An arginine on one helix of CcmA, the ATP-binding protein of a heme exporter from the Terrabacteria group, faces a row of glutamates on an 89-residue minibinder. Beyond it, the site stretches across a patch of leucines and tyrosines edged with more arginines.

Target sequence: MIRARGVEKRYGRRRALRPLDLELERGGFLVVTGANGSGKTTLLRLVAGLAAPTGGELDVDAERGSLGYLGHEPLLYRDLTALENLDLYGRLYRVPERRERIGMLLERYGLWDVRSERAASYSRGMTQRLALCRALLHQPGLLVLDEPFTALDSEGAELLDHQLAELAGTATVLVTTHDPARIDRLATSRLALA

Starting binder: MKNKEFDKVLKAMKRLYKKLRKKFRKAIENDDFSEDLKSYKELQKEKEKVFKEVFDVVDDDEEDSILVAFYLQYMQELLEEYQEILEEK

Folding the sequences together gives this model.
């Protein structure tokens, strides 16, 4: 459950997010739209607990270990292989049956055959697929995705669309996107930032 | 048996995060980003050094390992916020 009342964010004189109200129930699926600079990324950071609001009240009923976050940067070790990256995060989150979970994600996202290549050698689309694997690895109850479709080709976007359909109703999901029509059928709430 | 190397890395991450926050906050308060590109590159280098140390010390037995994952995300997002402000200048 997420409740925001008058939540805003400022950096000095710069208003990064205008005051807003938001409620999202556990298992809800929120699609956030808006122009660049409207505060989409700022909102996601606030909900994820990665930034503190400047004003208003924000309550997010999620434990730290239950958060999956995909931001603008993939948060991957470029000198490590895909397998090594996921093993590291699997150990950090103490993922049960870690090796089976990693294998399933790498296969699902078409990365199994390149799992021993360094992340630095990955294309932008491959990097995004691996970052999605990282964010999903510990089976988060709150999944926060900032423009997750942008770097993906049509195949990768279809894989993510199917993943989100599987999670709808069981995980609480927030997604920013410039193409809301793709996932509109999954949305329980919609927010357009001005 | 406690993993003292893990505790040292976690403390270093917490200190680095506080350092990043202080620098970012001061730049915003003073509206002074004159040295910001050089400062940003130095902070990224410090972050990457700490991130590599995490790989060497992570152990399945550590109860607080989730905090390390959280601080990795915290620092990355804080640096992205800083970069976004720099790009608007």
């Amino acid at each position: 459950m997420i409740r925001a009342r008058g939540v805003e964010k400022r950096y000095g004189r710069r208003r990064a997010l205008r005051p807003l109200d938001l409620e999202l129930e556990r298992g809800g699926f929120l699609v956030v739209t808006g122009a660049n600079g409207s505060g989409k990324t700022t909102l996601l950071r606030l909900v994820a607990g990665l930034a503190a609001p400047t004003g208003g009240e924000l309550d997010v009923d999620a434990e730290r270990g239950s958060l999956g976050y995909l931001g603008h940067e993939p948060l991957l070790y470029r000198d490590l292989t895909a397998l090594e990256n996921l093993d590291l995060y699997g150990r950090l989150y103490r993922v049960p049956e870690r090796r089976e979970r990693i294998g399933m994600l790498l296969e699902r996202y078409g990365l199994w055959d390149v799992r021993s290549e360094r992340a630095a050698s990955y294309s932008r689309g491959m990097t995004q697929r691996l970052a999605l694997c990282r964010a999903l690895l510990h089976q988060p109850g709150l999944l926060v995705l900032d423009e997750p479709f942008t770097a993906l080709d049509s195949e990768g976007a279809e894989l993510l669309d199917h993943q989100l359909a599987e999670l709808a109703g069981t995980a609480t999901v927030l997604v920013t996107t410039h193409d809301p029509a793709r996932i509109d059928r999954l949305a329980t709430s919609r927010l357009a930032l001005a | 048996m406690k993993n003292k190397e893990f505790d040292k890395v976690l403390k270093a991450m917490k200190r680095l995060y506080k350092k990043l926050r202080k620098k970012f906050r001061k730049a915003i308060e003073n509206d002074d980003f004159s040295e910001d590109l050089k400062s940003y590159k130095e902070l990224q280098k410090e972050k990457e050094k700490v991130f590599k140390e995490v790989f060497d010390v992570v152990d399945d037995d550590e109860e607080d390992s989730i905090l390390v994952a959280f601080y990795l995300q915290y620092m990355q997002e804080l640096l992205e916020e800083y970069q976004e402000i720099l790009e608007e200048k």

None of these binders has been made or tested, so every structure and every effect on binding is a prediction.

That arginine is the target's Arg45, and it pairs with Glu77, Glu80 and Glu84 on the binder's third helix. The binder's second helix and the following loop cover target Tyr77, Leu88 and Leu92, while its first helix reaches target Tyr11. Each variant is built on the best design so far, called the baseline, and compared with it.

Asp59Glu scores about level with the starting design. This binder loop position has no lasting contact with the target with either acid, and the edit is not kept.

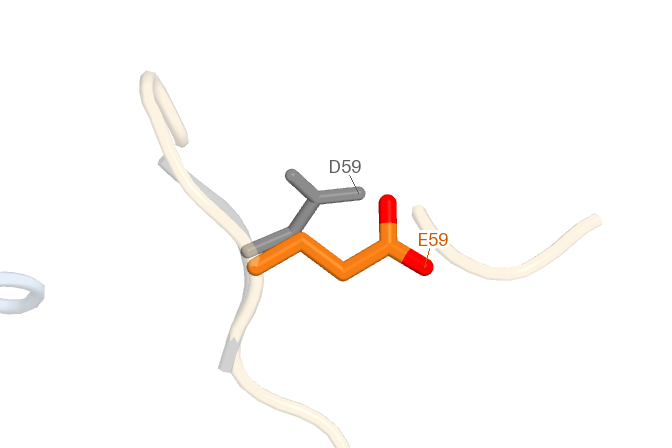
Asp59Glu, with the old side chain in gray and the new in orange; target residues, blue in these close-ups, are too distant to appear here. The close-ups each come from a single predicted structure, whose polar contacts are dashed; the text counts only contacts that most of the models share.

Phe55Lys/Asp64Gly/Ala69Thr/Glu80Asn is predicted to weaken binding greatly. The variant cannot be placed reliably on the target, so only the old contacts offer clues. Binder Phe55 lies against target Leu80 and Leu88, binder Ala69 sits on target Leu92 and Tyr93, and binder Glu80 pairs with target Arg45. Putting polar groups into greasy contacts and removing a salt bridge could both hurt.

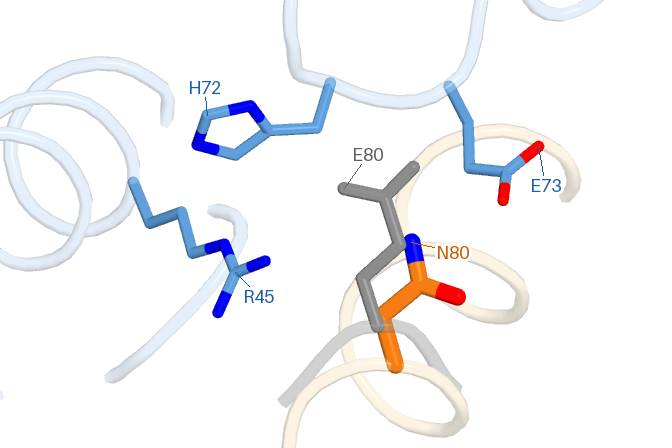
Glu80Asn beside target Arg45, His72 and Glu73.

Phe51Met/Ser65Gly/Tyr74Lys/Glu81Ala scores above the starting design and becomes the baseline. On the second helix, flexible Met51 meets target Leu76, Tyr77 and Tyr89, where the phenylalanine met Leu75 and Tyr77. Binder Lys74 keeps the tyrosine's contact with target Leu50 and adds a hydrogen bond to the backbone of target Gly49. The small Gly65 and Ala81 give up hydrogen bonds to the target's Leu92 backbone and Tyr11, respectively. All four edits carry forward, though none can claim the gain alone.

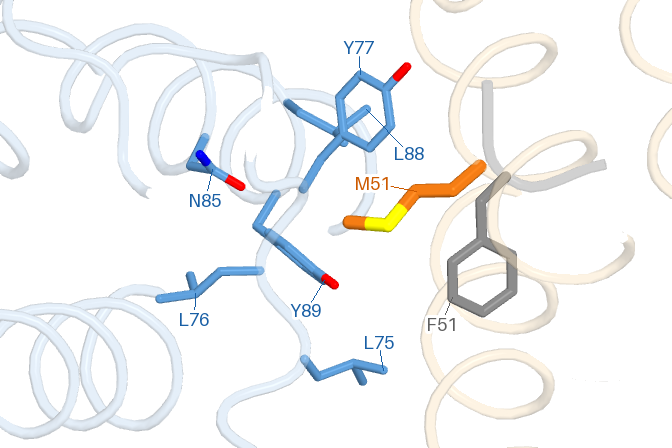
Phe51Met among target Leu75, Leu76, Tyr77 and Tyr89.

Ser34Lys is predicted to strengthen binding, and it joins the baseline. Neither side chain at this second-helix position holds on to the target. Farther along, binder Met51 trades target Leu76 and Tyr89 for Leu75 and a backbone hydrogen bond to Tyr77, a residue that binder Phe55 now touches too. The contacts do not explain how the distant lysine helps.

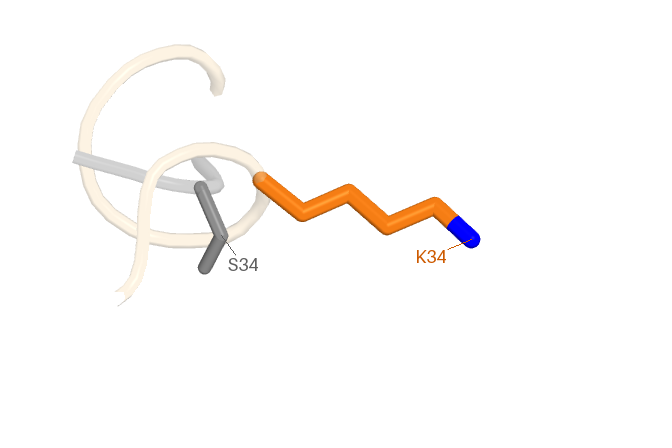
Ser34Lys, with no target residue near enough to draw.

With Val68Ile/Phe70Lys/Glu77Ile/Glu80Ala, the design scores far below the baseline. Binder Ile77 retains the glutamate's neighbors but cannot form its salt bridge to target Arg45 or its hydrogen bond to target Tyr69, and binder Ala80 gives up another bridge to Arg45. Binder Lys70 only grazes the surface, where the phenylalanine rested on target Leu50, Arg64 and Leu67. Lost charge pairing and lost packing are both plausible causes.

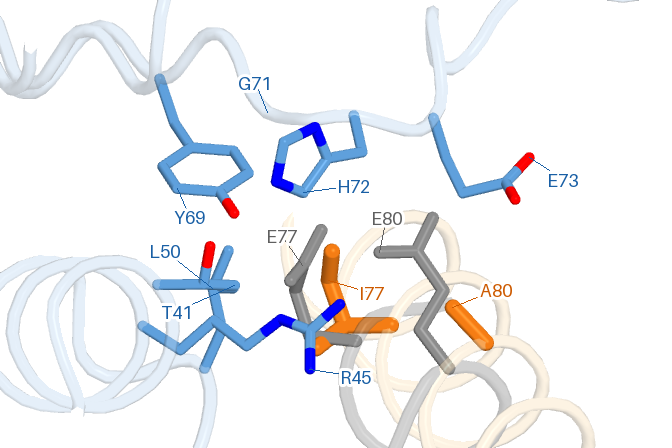
Glu77Ile and Glu80Ala facing target Arg45, Leu50, Tyr69 and Glu73.

Ile28Val/Met51Lys/Ile66Leu/Lys74Leu also scores far below the baseline, with no dependable bound arrangement. All four edits alter interface residues, including binder Ile28 on target Tyr11 and binder Ile66 against target Arg64, Gly65 and Tyr93. A charge at binder position 51, beside target Leu75 and Tyr77, may be costly, but its effect cannot be separated from the rest.

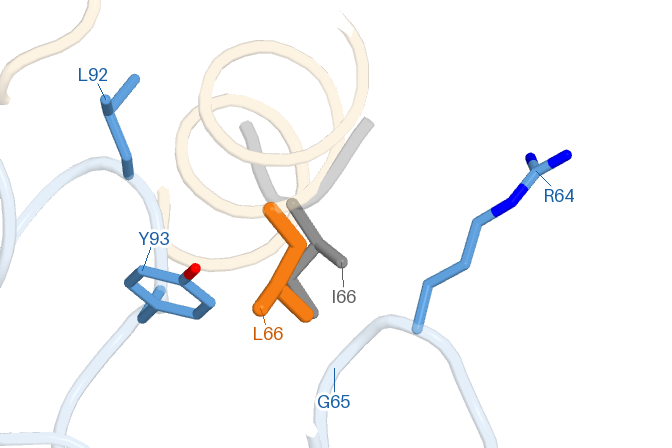
Ile66Leu, overlaid on the baseline's pose, with target Arg64, Gly65, Leu92 and Tyr93.

Ile66Val leaves predicted binding essentially unchanged. Near the start of the third helix, valine keeps the same packing and the same backbone hydrogen bond to target Leu92, so isoleucine's extra carbon appears dispensable. The baseline keeps Ile66.

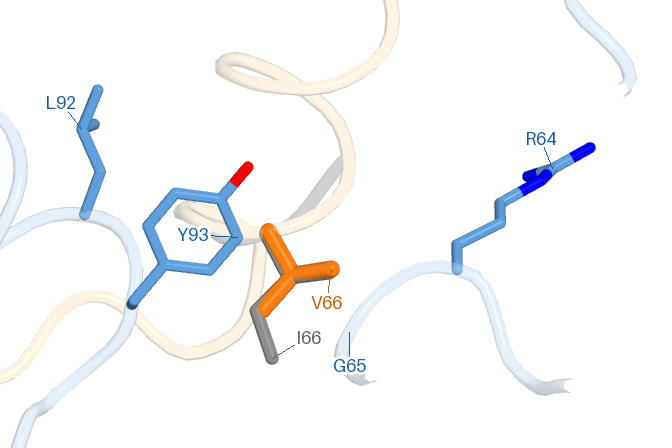
Ile66Val against target Arg64, Gly65, Leu92 and Tyr93.

Asp31Glu scores on a par with the baseline and is set aside. Although this binder loop residue pairs with target Arg13 in the starting design, it has no stable partner in the baseline, and the longer acid finds none.

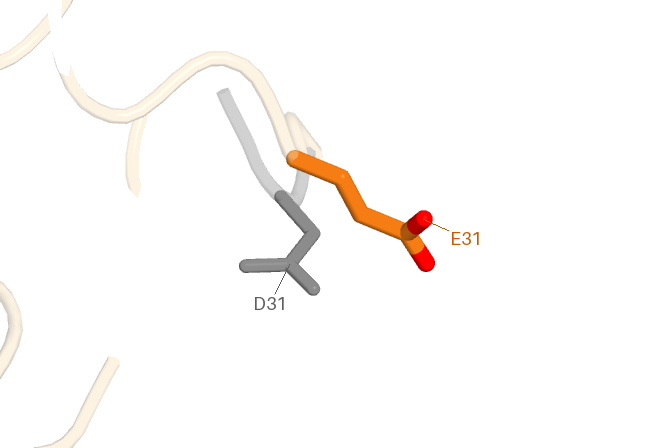
Asp31Glu, with no target residue within drawing range.

Val54Thr is predicted to weaken binding. Threonine has nearly valine's shape but swaps a methyl for a hydroxyl, and this second-helix residue goes from resting on target Leu92 to skimming it and Leu88. Binder Val58 also loses Leu92, and binder Met51 loses its hydrogen bond to target Tyr77. The leucine patch probably has little to offer a polar group here.

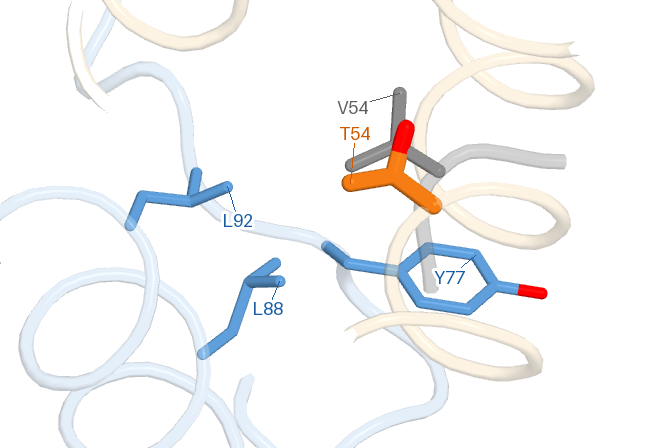
Val54Thr near target Tyr77, Leu88 and Leu92.

Ala81Phe, on the third helix, scores below the baseline. The ring does settle against target Tyr11 and Arg14, whereas alanine hardly reaches the surface. Elsewhere, however, binder Met51 loses its hydrogen bond, and binder Phe55 and Val58 come away from target Tyr77 and Leu92, respectively. Bulk at one end of the interface may unseat the other.

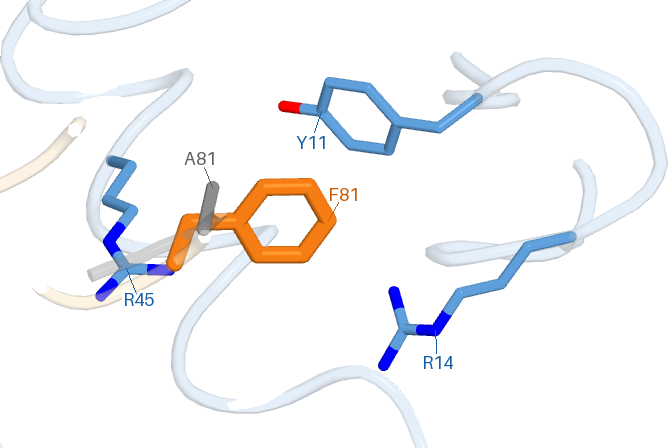
Ala81Phe with target Tyr11, Arg14 and Arg45.

Weaker binding is predicted for Phe70Ile/Glu77Ile/Ala81Val/Glu88Lys. Binder Ile70 keeps only target Arg64 from the ring's old contacts, and binder Ile77 again lacks the polar links to target Arg45 and Tyr69. Reversing the charge at binder position 88 removes its salt bridge to target Arg14. Binder Asp31 picks up bridges to target Arg13 and Arg14, apparently without making up the difference.

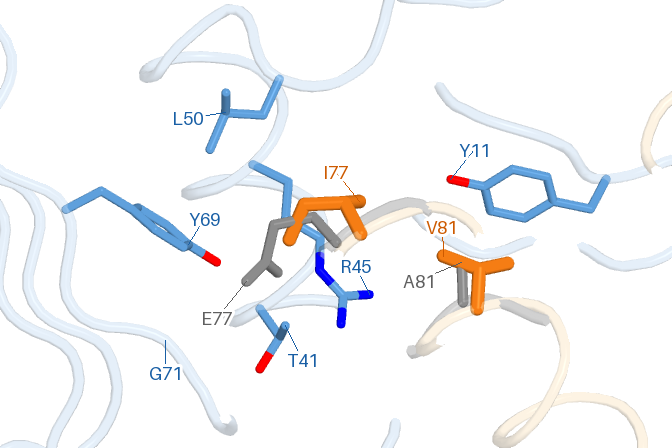
Glu77Ile and Ala81Val alongside target Tyr11, Arg45, Leu50 and Tyr69.

Met51Gln/Phe55Val/Val58Leu/Gln73Glu roughly ties with the baseline, which stays in place. The binder's new Glu73 keeps the glutamine's packing and adds a salt bridge to target Arg134. Binder Gln51 preserves the backbone hydrogen bond to target Tyr77 but loses Leu75, and the binder's smaller Val55 no longer reaches target Leu80. Gains and losses may be cancelling.

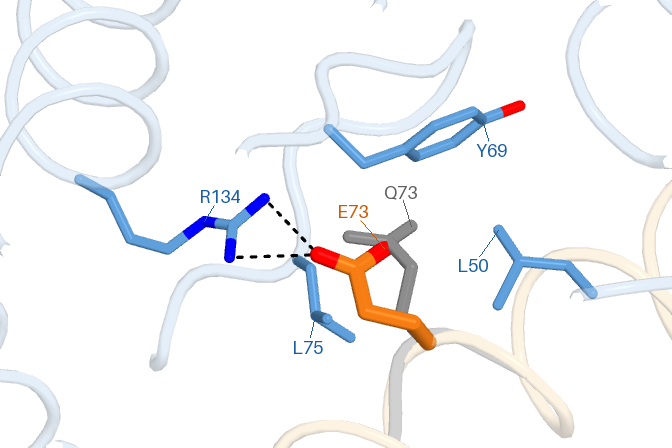
Gln73Glu among target Leu50, Tyr69, Leu75 and Arg134.

Gly65Asn/Leu67Asn/Val68Ile/Gln73Lys is predicted to weaken binding sharply. Both asparagines and the lysine form new hydrogen bonds, yet binder Phe6, Phe55 and Ile66 lose their respective contacts with target Leu92, Tyr77 and Tyr93. Binder Lys73 also puts a positive charge where glutamate could pair with target Arg134. Repulsion is a reasonable suspect, though no variant isolates it.

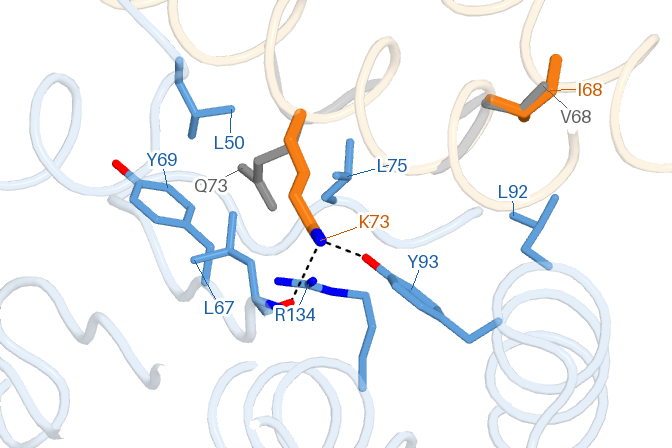
Gln73Lys and Val68Ile with target residues including Tyr69, Leu92, Tyr93 and Arg134.

Lys52Arg/Asp59Phe/Gly65Thr/Phe70Tyr scores far below the baseline, and its position on the target is uncertain. In the baseline, binder residues 52, 59 and 65 only brush the target, while Phe70 is well seated. Threonine might crowd target Leu92, or the tyrosine hydroxyl might fit poorly near target Arg64, but these remain guesses.

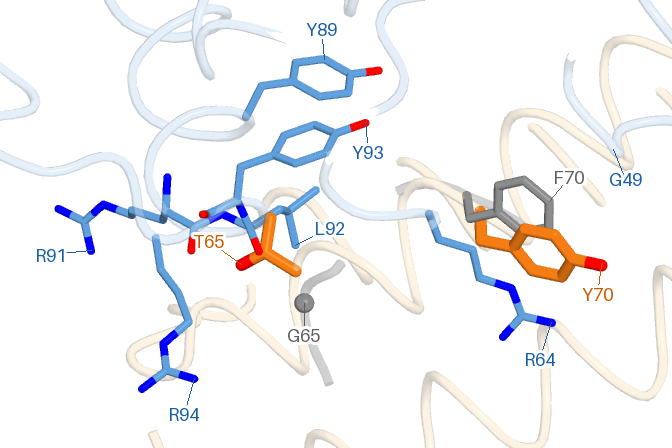
Phe70Tyr and Gly65Thr, overlaid on the baseline's pose, near target Gly49, Arg64, Leu92 and Tyr93.

Phe55Tyr makes little difference to predicted binding and is not adopted. The ring still lies against target Tyr77, Leu80 and Leu88, suggesting that this spot tolerates a hydroxyl when the packing survives.

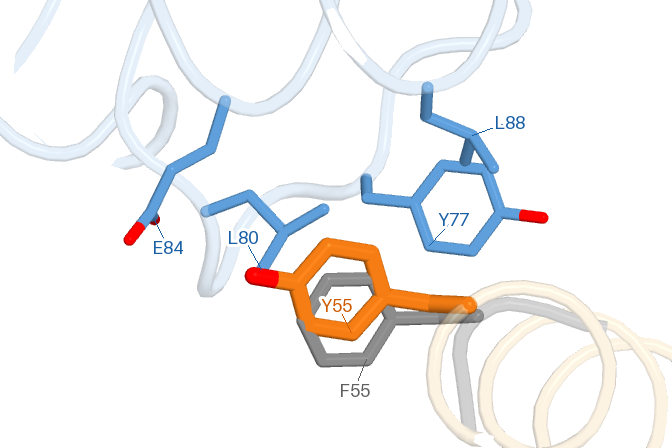
Phe55Tyr beside target Tyr77, Leu80, Glu84 and Leu88.

Met51Phe/Val54Ile/Glu84Phe/Glu88Phe scores below the baseline. Binder Phe51 touches more of the target than methionine does but lacks the backbone hydrogen bond, and binder Ile54 makes only glancing contact with target Leu92. On the third helix, the phenylalanines forfeit salt bridges to target Arg45 and Arg14. Extra hydrophobic surface seems a poor exchange for those pairings.

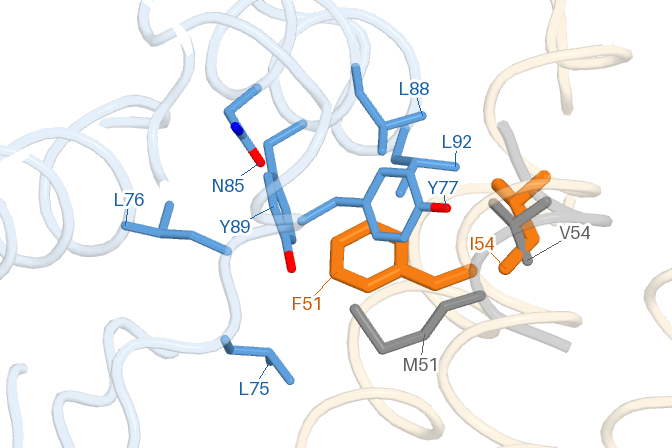
Met51Phe and Val54Ile facing target Leu75, Tyr77, Leu88, Tyr89 and Leu92.

Met51Val is predicted to weaken binding. The short, branched side chain still touches target Tyr77, but the backbone hydrogen bond and the contact with target Leu75 are gone. Binder Phe55 and Val58 also lose target Tyr77 and Leu88, respectively, so methionine's reach may help seat this whole stretch.

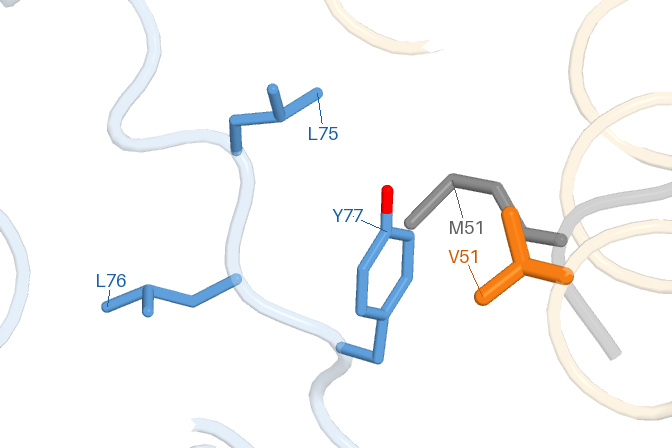
Met51Val next to target Leu75, Leu76 and Tyr77.

The best design overall carries Ser34Lys/Phe51Met/Ser65Gly/Tyr74Lys/Glu81Ala. It scores far above the start, and its interface is predicted with confidence.

Final binder: MKNKEFDKVLKAMKRLYKKLRKKFRKAIENDDFKEDLKSYKELQKEKEKVMKEVFDVVDDDEEDGILVAFYLQKMQELLEAYQEILEEK

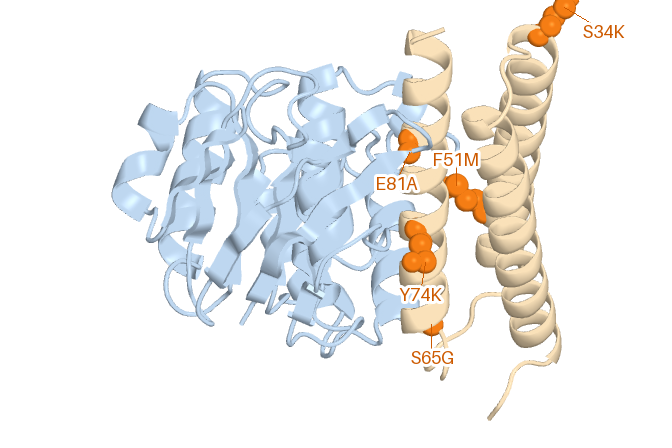
The final complex, with the target in pale blue, the binder in pale orange and the side chains that differ from the start as orange spheres.

The predictions favor a binder that meets CcmA's leucines and tyrosines with well-fitted, mostly nonpolar side chains. That means a long, flexible methionine at binder position 51 for target Leu75 and Tyr77, valine at 54, and hydrophobic residues at 55 and 58 over target Leu88 and Leu92. On the third helix, it means isoleucine or valine at 66 and phenylalanine at 70.

They also favor keeping the binder's acids at 77, 80 and 84 around target Arg45, and at 88 beside target Arg14, with glutamine or glutamate at binder position 73. The evidence for these, as for Phe70, Gly65 and Lys74, comes from combined edits. Binder position 81 does best small, and Lys34 helps for reasons the contacts leave open.

The edits to avoid, by these predictions, are threonine at binder position 54, valine at 51 and a bulky ring at 81, and more tentatively lysine at 51, 55, 70, 73 or 88. A new contact is best judged alongside whatever the rest of the binder gives up to make it.